Student: A methionine sits on a helix of our target, a bacterial UBC core domain-containing protein, facing a 94-residue minibinder.

The target sequence is: MLPAIDEDHLRARAPDSVVSLDGGMICVLIPSFPLPANFTKTNADLLLRLSPGYPDVPPDMWWFEPPVLRADGRPIAATDVHENYLGRTWQRWSRHLAPGQWRSGIDSLESFLALVRKELEMAAKVLAA

The starting binder is: MTKIEKLAEILKKKAPKLLEGAKEELKKKIEEGELDYGSVILESDNGIYYEIGFVDNKGDKYIEIFAVDEDVNELLDETLTEKEFEELLKEAEK

In silico complex, binder last:
Amino acid sequence: MLPAIDEDHLRARAPDSVVSLDGGMICVLIPSFPLPANFTKTNADLLLRLSPGYPDVPPDMWWFEPPVLRADGRPIAATDVHENYLGRTWQRWSRHLAPGQWRSGIDSLESFLALVRKELEMAAKVLAA
Amino acid sequence: MTKIEKLAEILKKKAPKLLEGAKEELKKKIEEGELDYGSVILESDNGIYYEIGFVDNKGDKYIEIFAVDEDVNELLDETLTEKEFEELLKEAEK
């Protein structure tokens, strides 16, 4: 079960999201997550997989289906692993928070999704420079 | 100063936890034999976003080090060989 702050956030900002259990993880599926410019698609389904110890255990990595790829064909670091969850194949974005960055009781899915969005902006812009 | 020495000084001062995370990811490669380690990301208190990314582009392996401000303006954009990255980590421990 997600903390109330996260349920409220999803209800307000991602009302089509689906929370389920798969393989002992809390899975949050956010359909049609918007992507910035310079990717081959304008959106993709986003999957978060949270430990049962969340929010004391931070989120780690995220997954997209269909794969999120740069329009110019340049590689995106650590996105070449694909994994099967919920009967679908997902592109894994192997991103890990630096030690001590996650603050239990302060950070939430809202703050983690903000990081996902920043990472997408970085992936779309920094590699083009 | 060399490029590696300058970069080590910047990261030691501005993002030491990013370096700590990157050492942990390299340790996973050594101990677990995995080729594609996860990238490490850090948001600093002043809104600077840092990343050390491990890239495998069809067997061409390298490390990318990025930093952008709140508006995604490029502050760092460095590409290192695996050897140069190991050199960076050693330099940062001095």

How do they meet?

Tutor: That is target M122, and the binder's sheet rests against it. The binder's first strand also pairs, backbone to backbone, with target S94, H96 and A98. Every structure and outcome here comes from computational predictions of the interface, not from measurement.

Student: Binder Y49, on the second strand, touches target K118 and M122. How does Y49L rate?

Tutor: Beneficial, by prediction, so it becomes the incumbent, the design that mutations build on. Leucine keeps both contacts and adds target E119, while binder E43 gains a salt bridge to K118. Removing the bulky ring probably lets the helix settle closer.

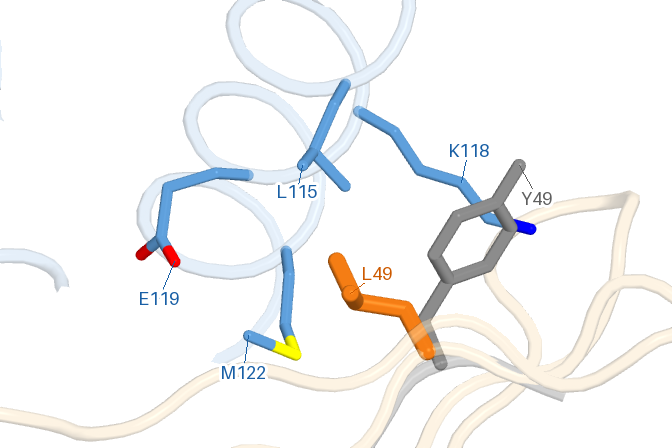
Y49L beside target L115, K118, E119 and M122, with the old side chain gray, the new one orange and target residues blue. Only one of the repeated predictions is pictured each time, with dashes for its possible hydrogen bonds; the text counts only contacts that most of the models share.

Student: Binder Y37, in a loop, only grazes target A78. Is Y37E affinity-enhancing, reducing or neutral?

Tutor: Enhancing, as modelled, and it carries forward. Glutamate lies against A78 and hydrogen-bonds to its backbone, which may outweigh the like charge of nearby target D80.

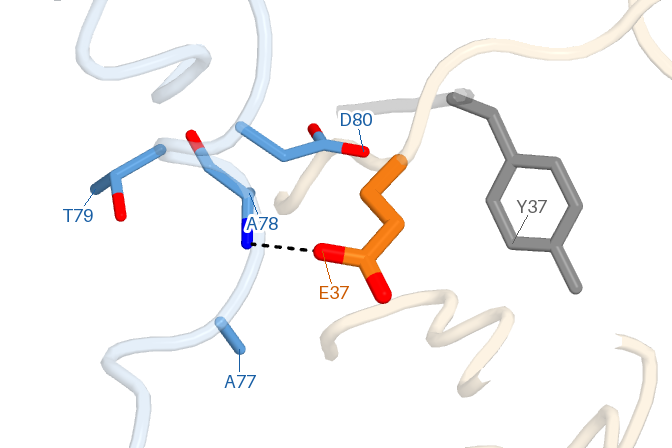
Y37E beside target A77, A78, T79 and D80.

Student: Binder V40, on the first strand, contacts target A98. Is binding better after V40Y?

Tutor: No, it is predicted to be worse. Tyrosine meets target H96 instead, and binder I41 loses target L97. The ring may disturb the fit of the paired strands.

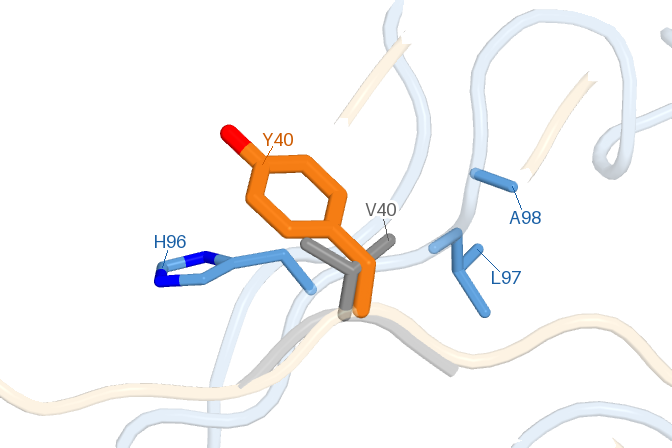
V40Y beside target H96, L97 and A98.

Student: Binder V68, on the third strand, leans on target M122. With only V68M changed, how would affinity compare?

Tutor: Comparable predicted affinity, so valine stays. Methionine also reaches target K118 and E121, but the wider contact brings no evident benefit.

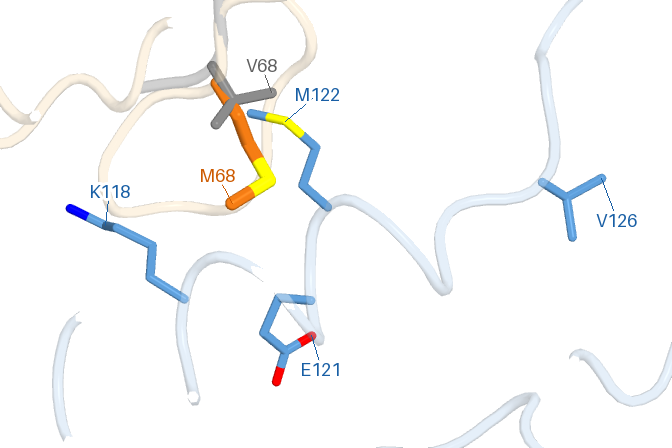
V68M beside target K118, E121, M122 and V126.

Student: Binder E51, on the second strand, forms a salt bridge with target R95, touches M122 and lies near the like-charged E119. How would you rate E51L?

Tutor: Very harmful, the prediction suggests. The variant cannot be placed reliably on the target, so its contacts are unknown. Losing the salt bridge plausibly costs more than relieving the repulsion gains.

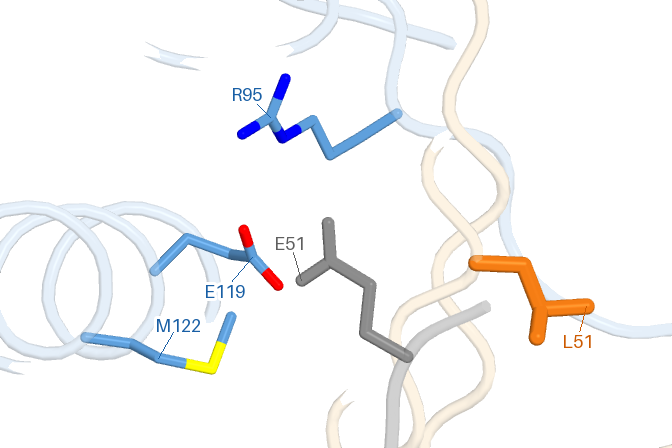
E51L, laid onto the earlier design's pose, beside target R95, E119 and M122.

Student: Binder L49 touches target K118, E119 and M122. Which category does L49Q fall into?

Tutor: Affinity-neutral in the model, and leucine stays. Glutamine keeps K118 and M122 and hydrogen-bonds to E119, so this position seems to tolerate a polar side chain.

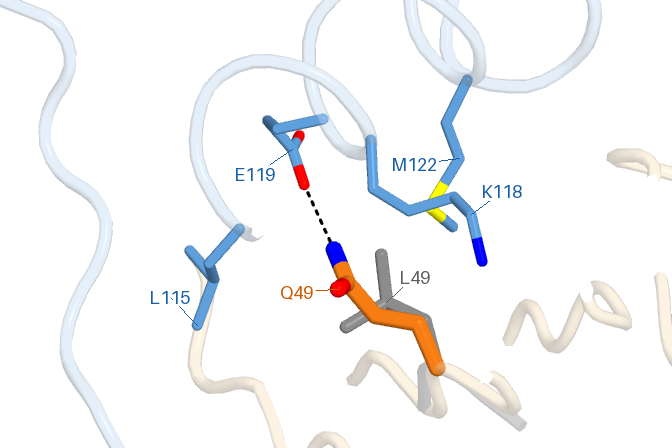
L49Q beside target L115, K118, E119 and M122.

Student: Binder G21, in the second helix, just brushes target P99. Does G21N improve binding, or not?

Tutor: It does not; predicted binding is far worse. Asparagine rests on P99, but binder E20 loses that proline, and binder D36 loses its salt bridge to target R92. There may be little room for a side chain here.

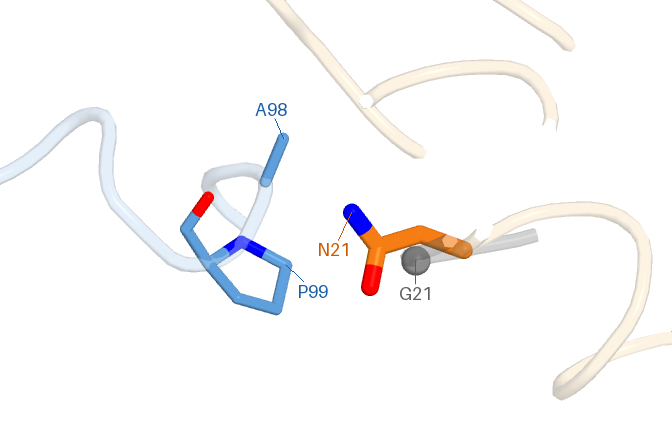
G21N beside target A98 and P99.

Student: In the same helix, binder L18 scarcely reaches target A98. How would an L18N version compare with the incumbent?

Tutor: Its expected affinity is much lower. Asparagine hydrogen-bonds to the backbone of target P99, yet the same E20 and D36 contacts disappear. Leucine may help hold the binder's own helix in place, a job that suits asparagine poorly.

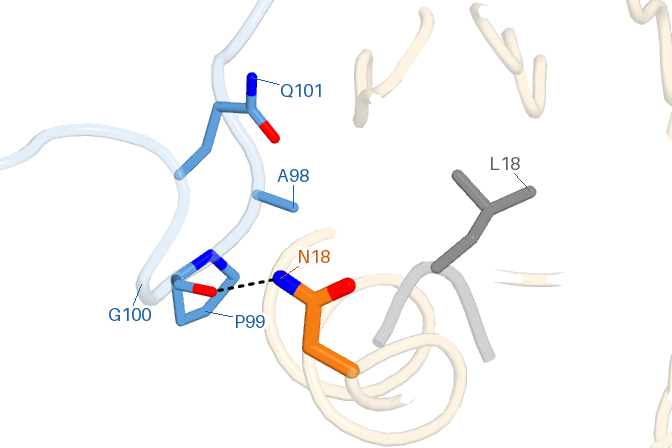
L18N, with the old binder laid onto the new pose, beside target A98, P99, G100 and Q101.

Student: Binder I41, on the first strand, nestles among target W62, R95, L97, L115 and E119, and its backbone pairs with H96 and A98. What is the verdict on I41N?

Tutor: Harmful, by prediction. Asparagine keeps only a glancing contact with H96, and the binder shifts. A small polar group is probably a poor match for that largely hydrophobic pocket.

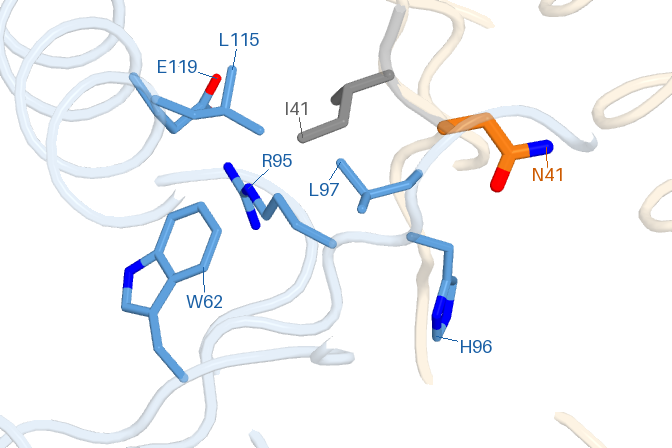
I41N beside target W62, R95, H96, L97, L115 and E119.

Student: Binder G38, in the loop before that strand, lightly touches target A78 and S94. How would you categorise G38D?

Tutor: Affinity-enhancing, as computed, so this round gives a new incumbent. Aspartate sits against A78 and the binder shifts, with its E37 forming a salt bridge to target R92 and its K17 meeting target G100 and Q101.

The strand pairing is now one residue along from the start: binder V40 pairs with target S94 and H96, and binder L42 takes over the contacts with R95, L97 and L115. The gain may owe more to this rearrangement than to aspartate's own contact.

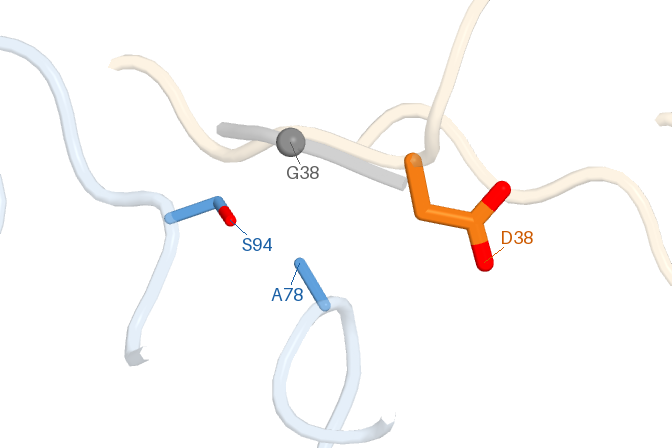
G38D beside target A78 and S94.

Student: In this pose binder L49 still meets target K118, E119 and M122. Is binding better after L49I?

Tutor: Not better; it is modelled as about unchanged, and leucine stays. Isoleucine drops E119 but keeps K118 and M122, again suggesting that several side chains smaller than tyrosine will serve.

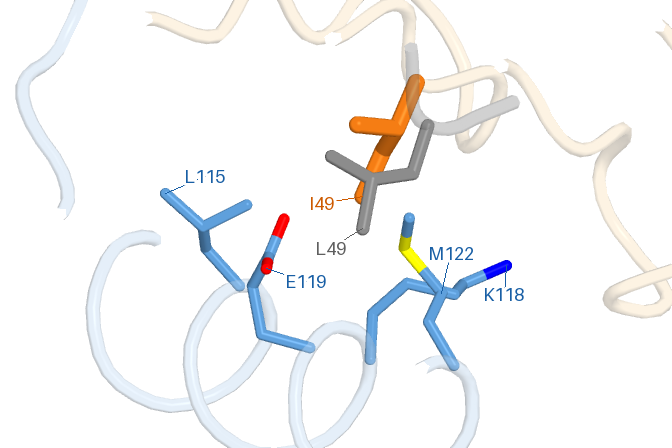
L49I beside target L115, K118, E119 and M122.

Student: Binder S39, on the first strand, now only skims target A78, S94 and H96. Imagine S39W: how does affinity compare?

Tutor: Lower than the incumbent's, by prediction. Tryptophan touches target A77 and its backbone pairs with S94 and H96, but binder K17 and L42 lose their contacts with target Q101. Accommodating the ring may loosen the strand's other end.

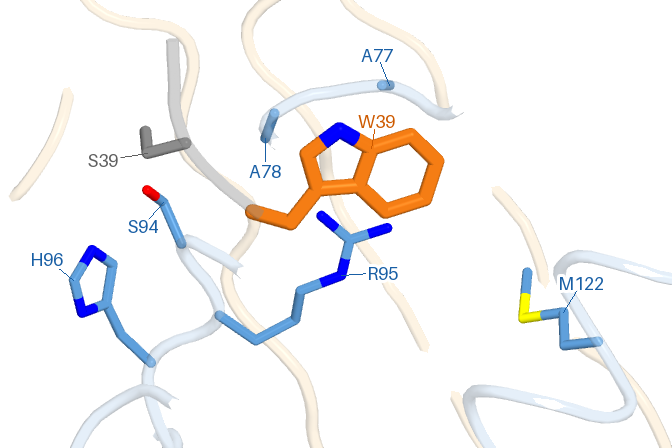
S39W beside target A77, A78, S94, R95, H96 and M122.

Student: Binder D69, in a loop, has a backbone hydrogen bond to target K118. How does D69E rate?

Tutor: Harmful, the model suggests. Glutamate finds no lasting target contact, although binder E70 gains a salt bridge to K118. Since the charge is unchanged, the extra length may upset the loop's shape.

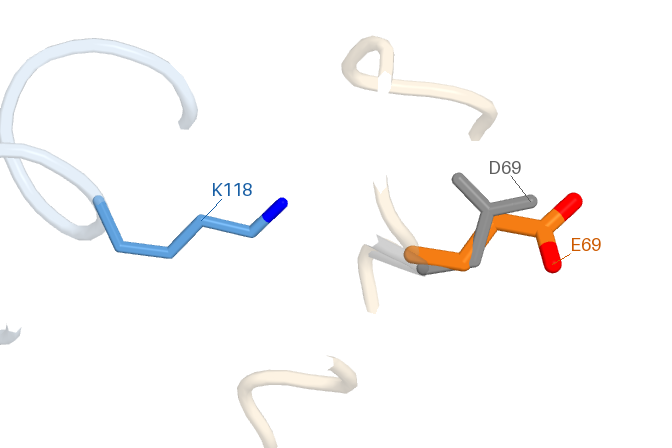
D69E beside target K118.

Student: Binder F66, on the third strand, covers target M122, V126 and L127. Does F66N enhance affinity, reduce it or neither?

Tutor: Neither, as predicted, and phenylalanine stays. Asparagine retains only M122, so the contacts with V126 and L127 appear to add little.

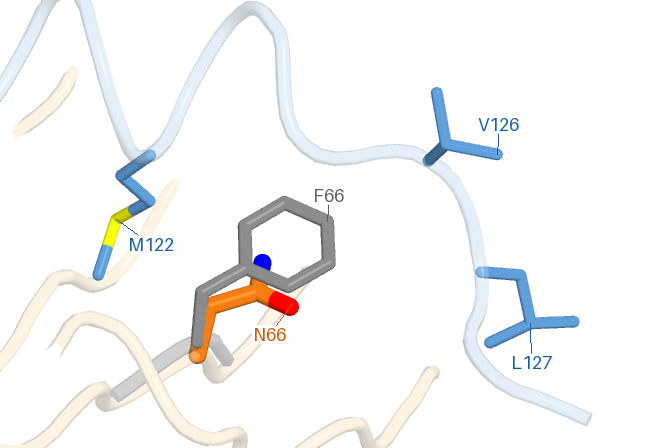
F66N beside target M122, V126 and L127.

Student: Binder I41 now lies against target H96 and A98. Is binding better with I41R?

Tutor: No, it is computed to be far worse. Arginine keeps H96 and loses A98, which hardly explains so large a drop. As with asparagine, the strand may miss a hydrophobic, beta-branched residue.

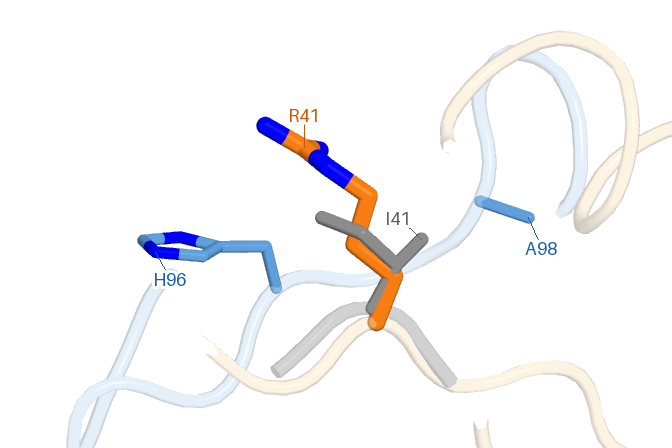
I41R beside target H96 and A98.

Student: Binder V55, on the second strand, is just within reach of target A77. How would a V55I version compare?

Tutor: Its expected affinity is roughly unchanged, so the incumbent stands. Isoleucine makes fuller contact with A77, but one more carbon against an alanine probably buries little surface.

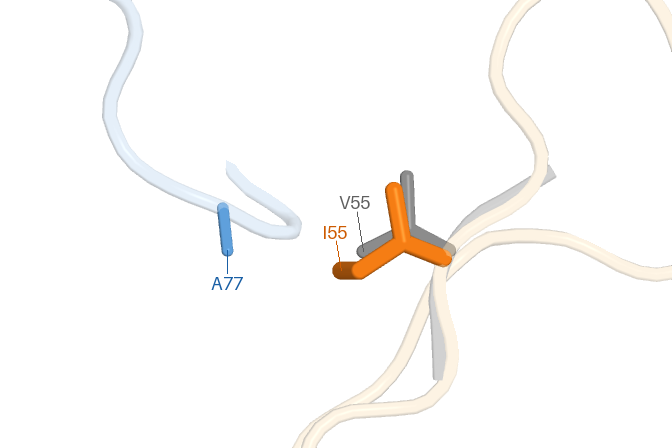
V55I beside target A77.

Student: Which design ranks highest overall?

Tutor: Y37E/G38D/Y49L, which ranks far above the start and has a confidently predicted interface.

Its sequence is: MTKIEKLAEILKKKAPKLLEGAKEELKKKIEEGELDEDSVILESDNGILYEIGFVDNKGDKYIEIFAVDEDVNELLDETLTEKEFEELLKEAEK

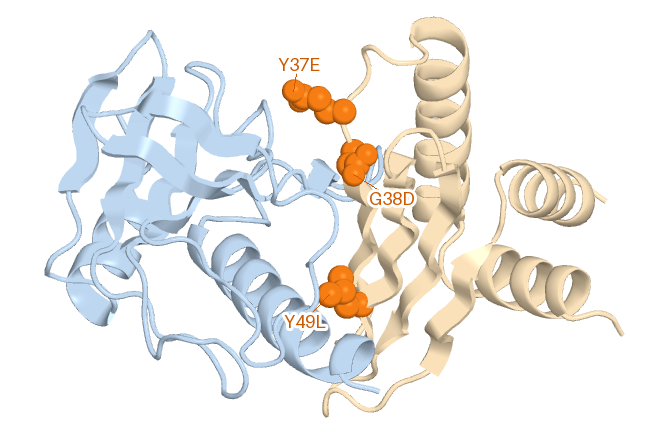
The whole final complex, with the target pale blue, the binder pale orange and the side chains of Y37E/G38D/Y49L as orange spheres.

Student: So what does this target want from a binder?

Tutor: The predictions favor a strand that pairs with target S94, H96 and A98 and sets a hydrophobic side chain against L97 and L115. Binder V40 and L42 do this in the best design, with isoleucine preferred between them at 41. In the preceding loop, they favor glutamate at 37, near target R92, and aspartate at 38, against A78.

Facing target K118 and M122, they favor a medium-sized side chain at binder 49, where leucine, isoleucine and glutamine fare alike. Binder positions 55, 66 and 68 tolerate the mutations tried, so extra contact alone is no sign of improvement.

They also favor keeping binder L18, G21, E51 and D69, and avoiding large aromatic rings at 39, 40 and 49 and polar or charged side chains at 41.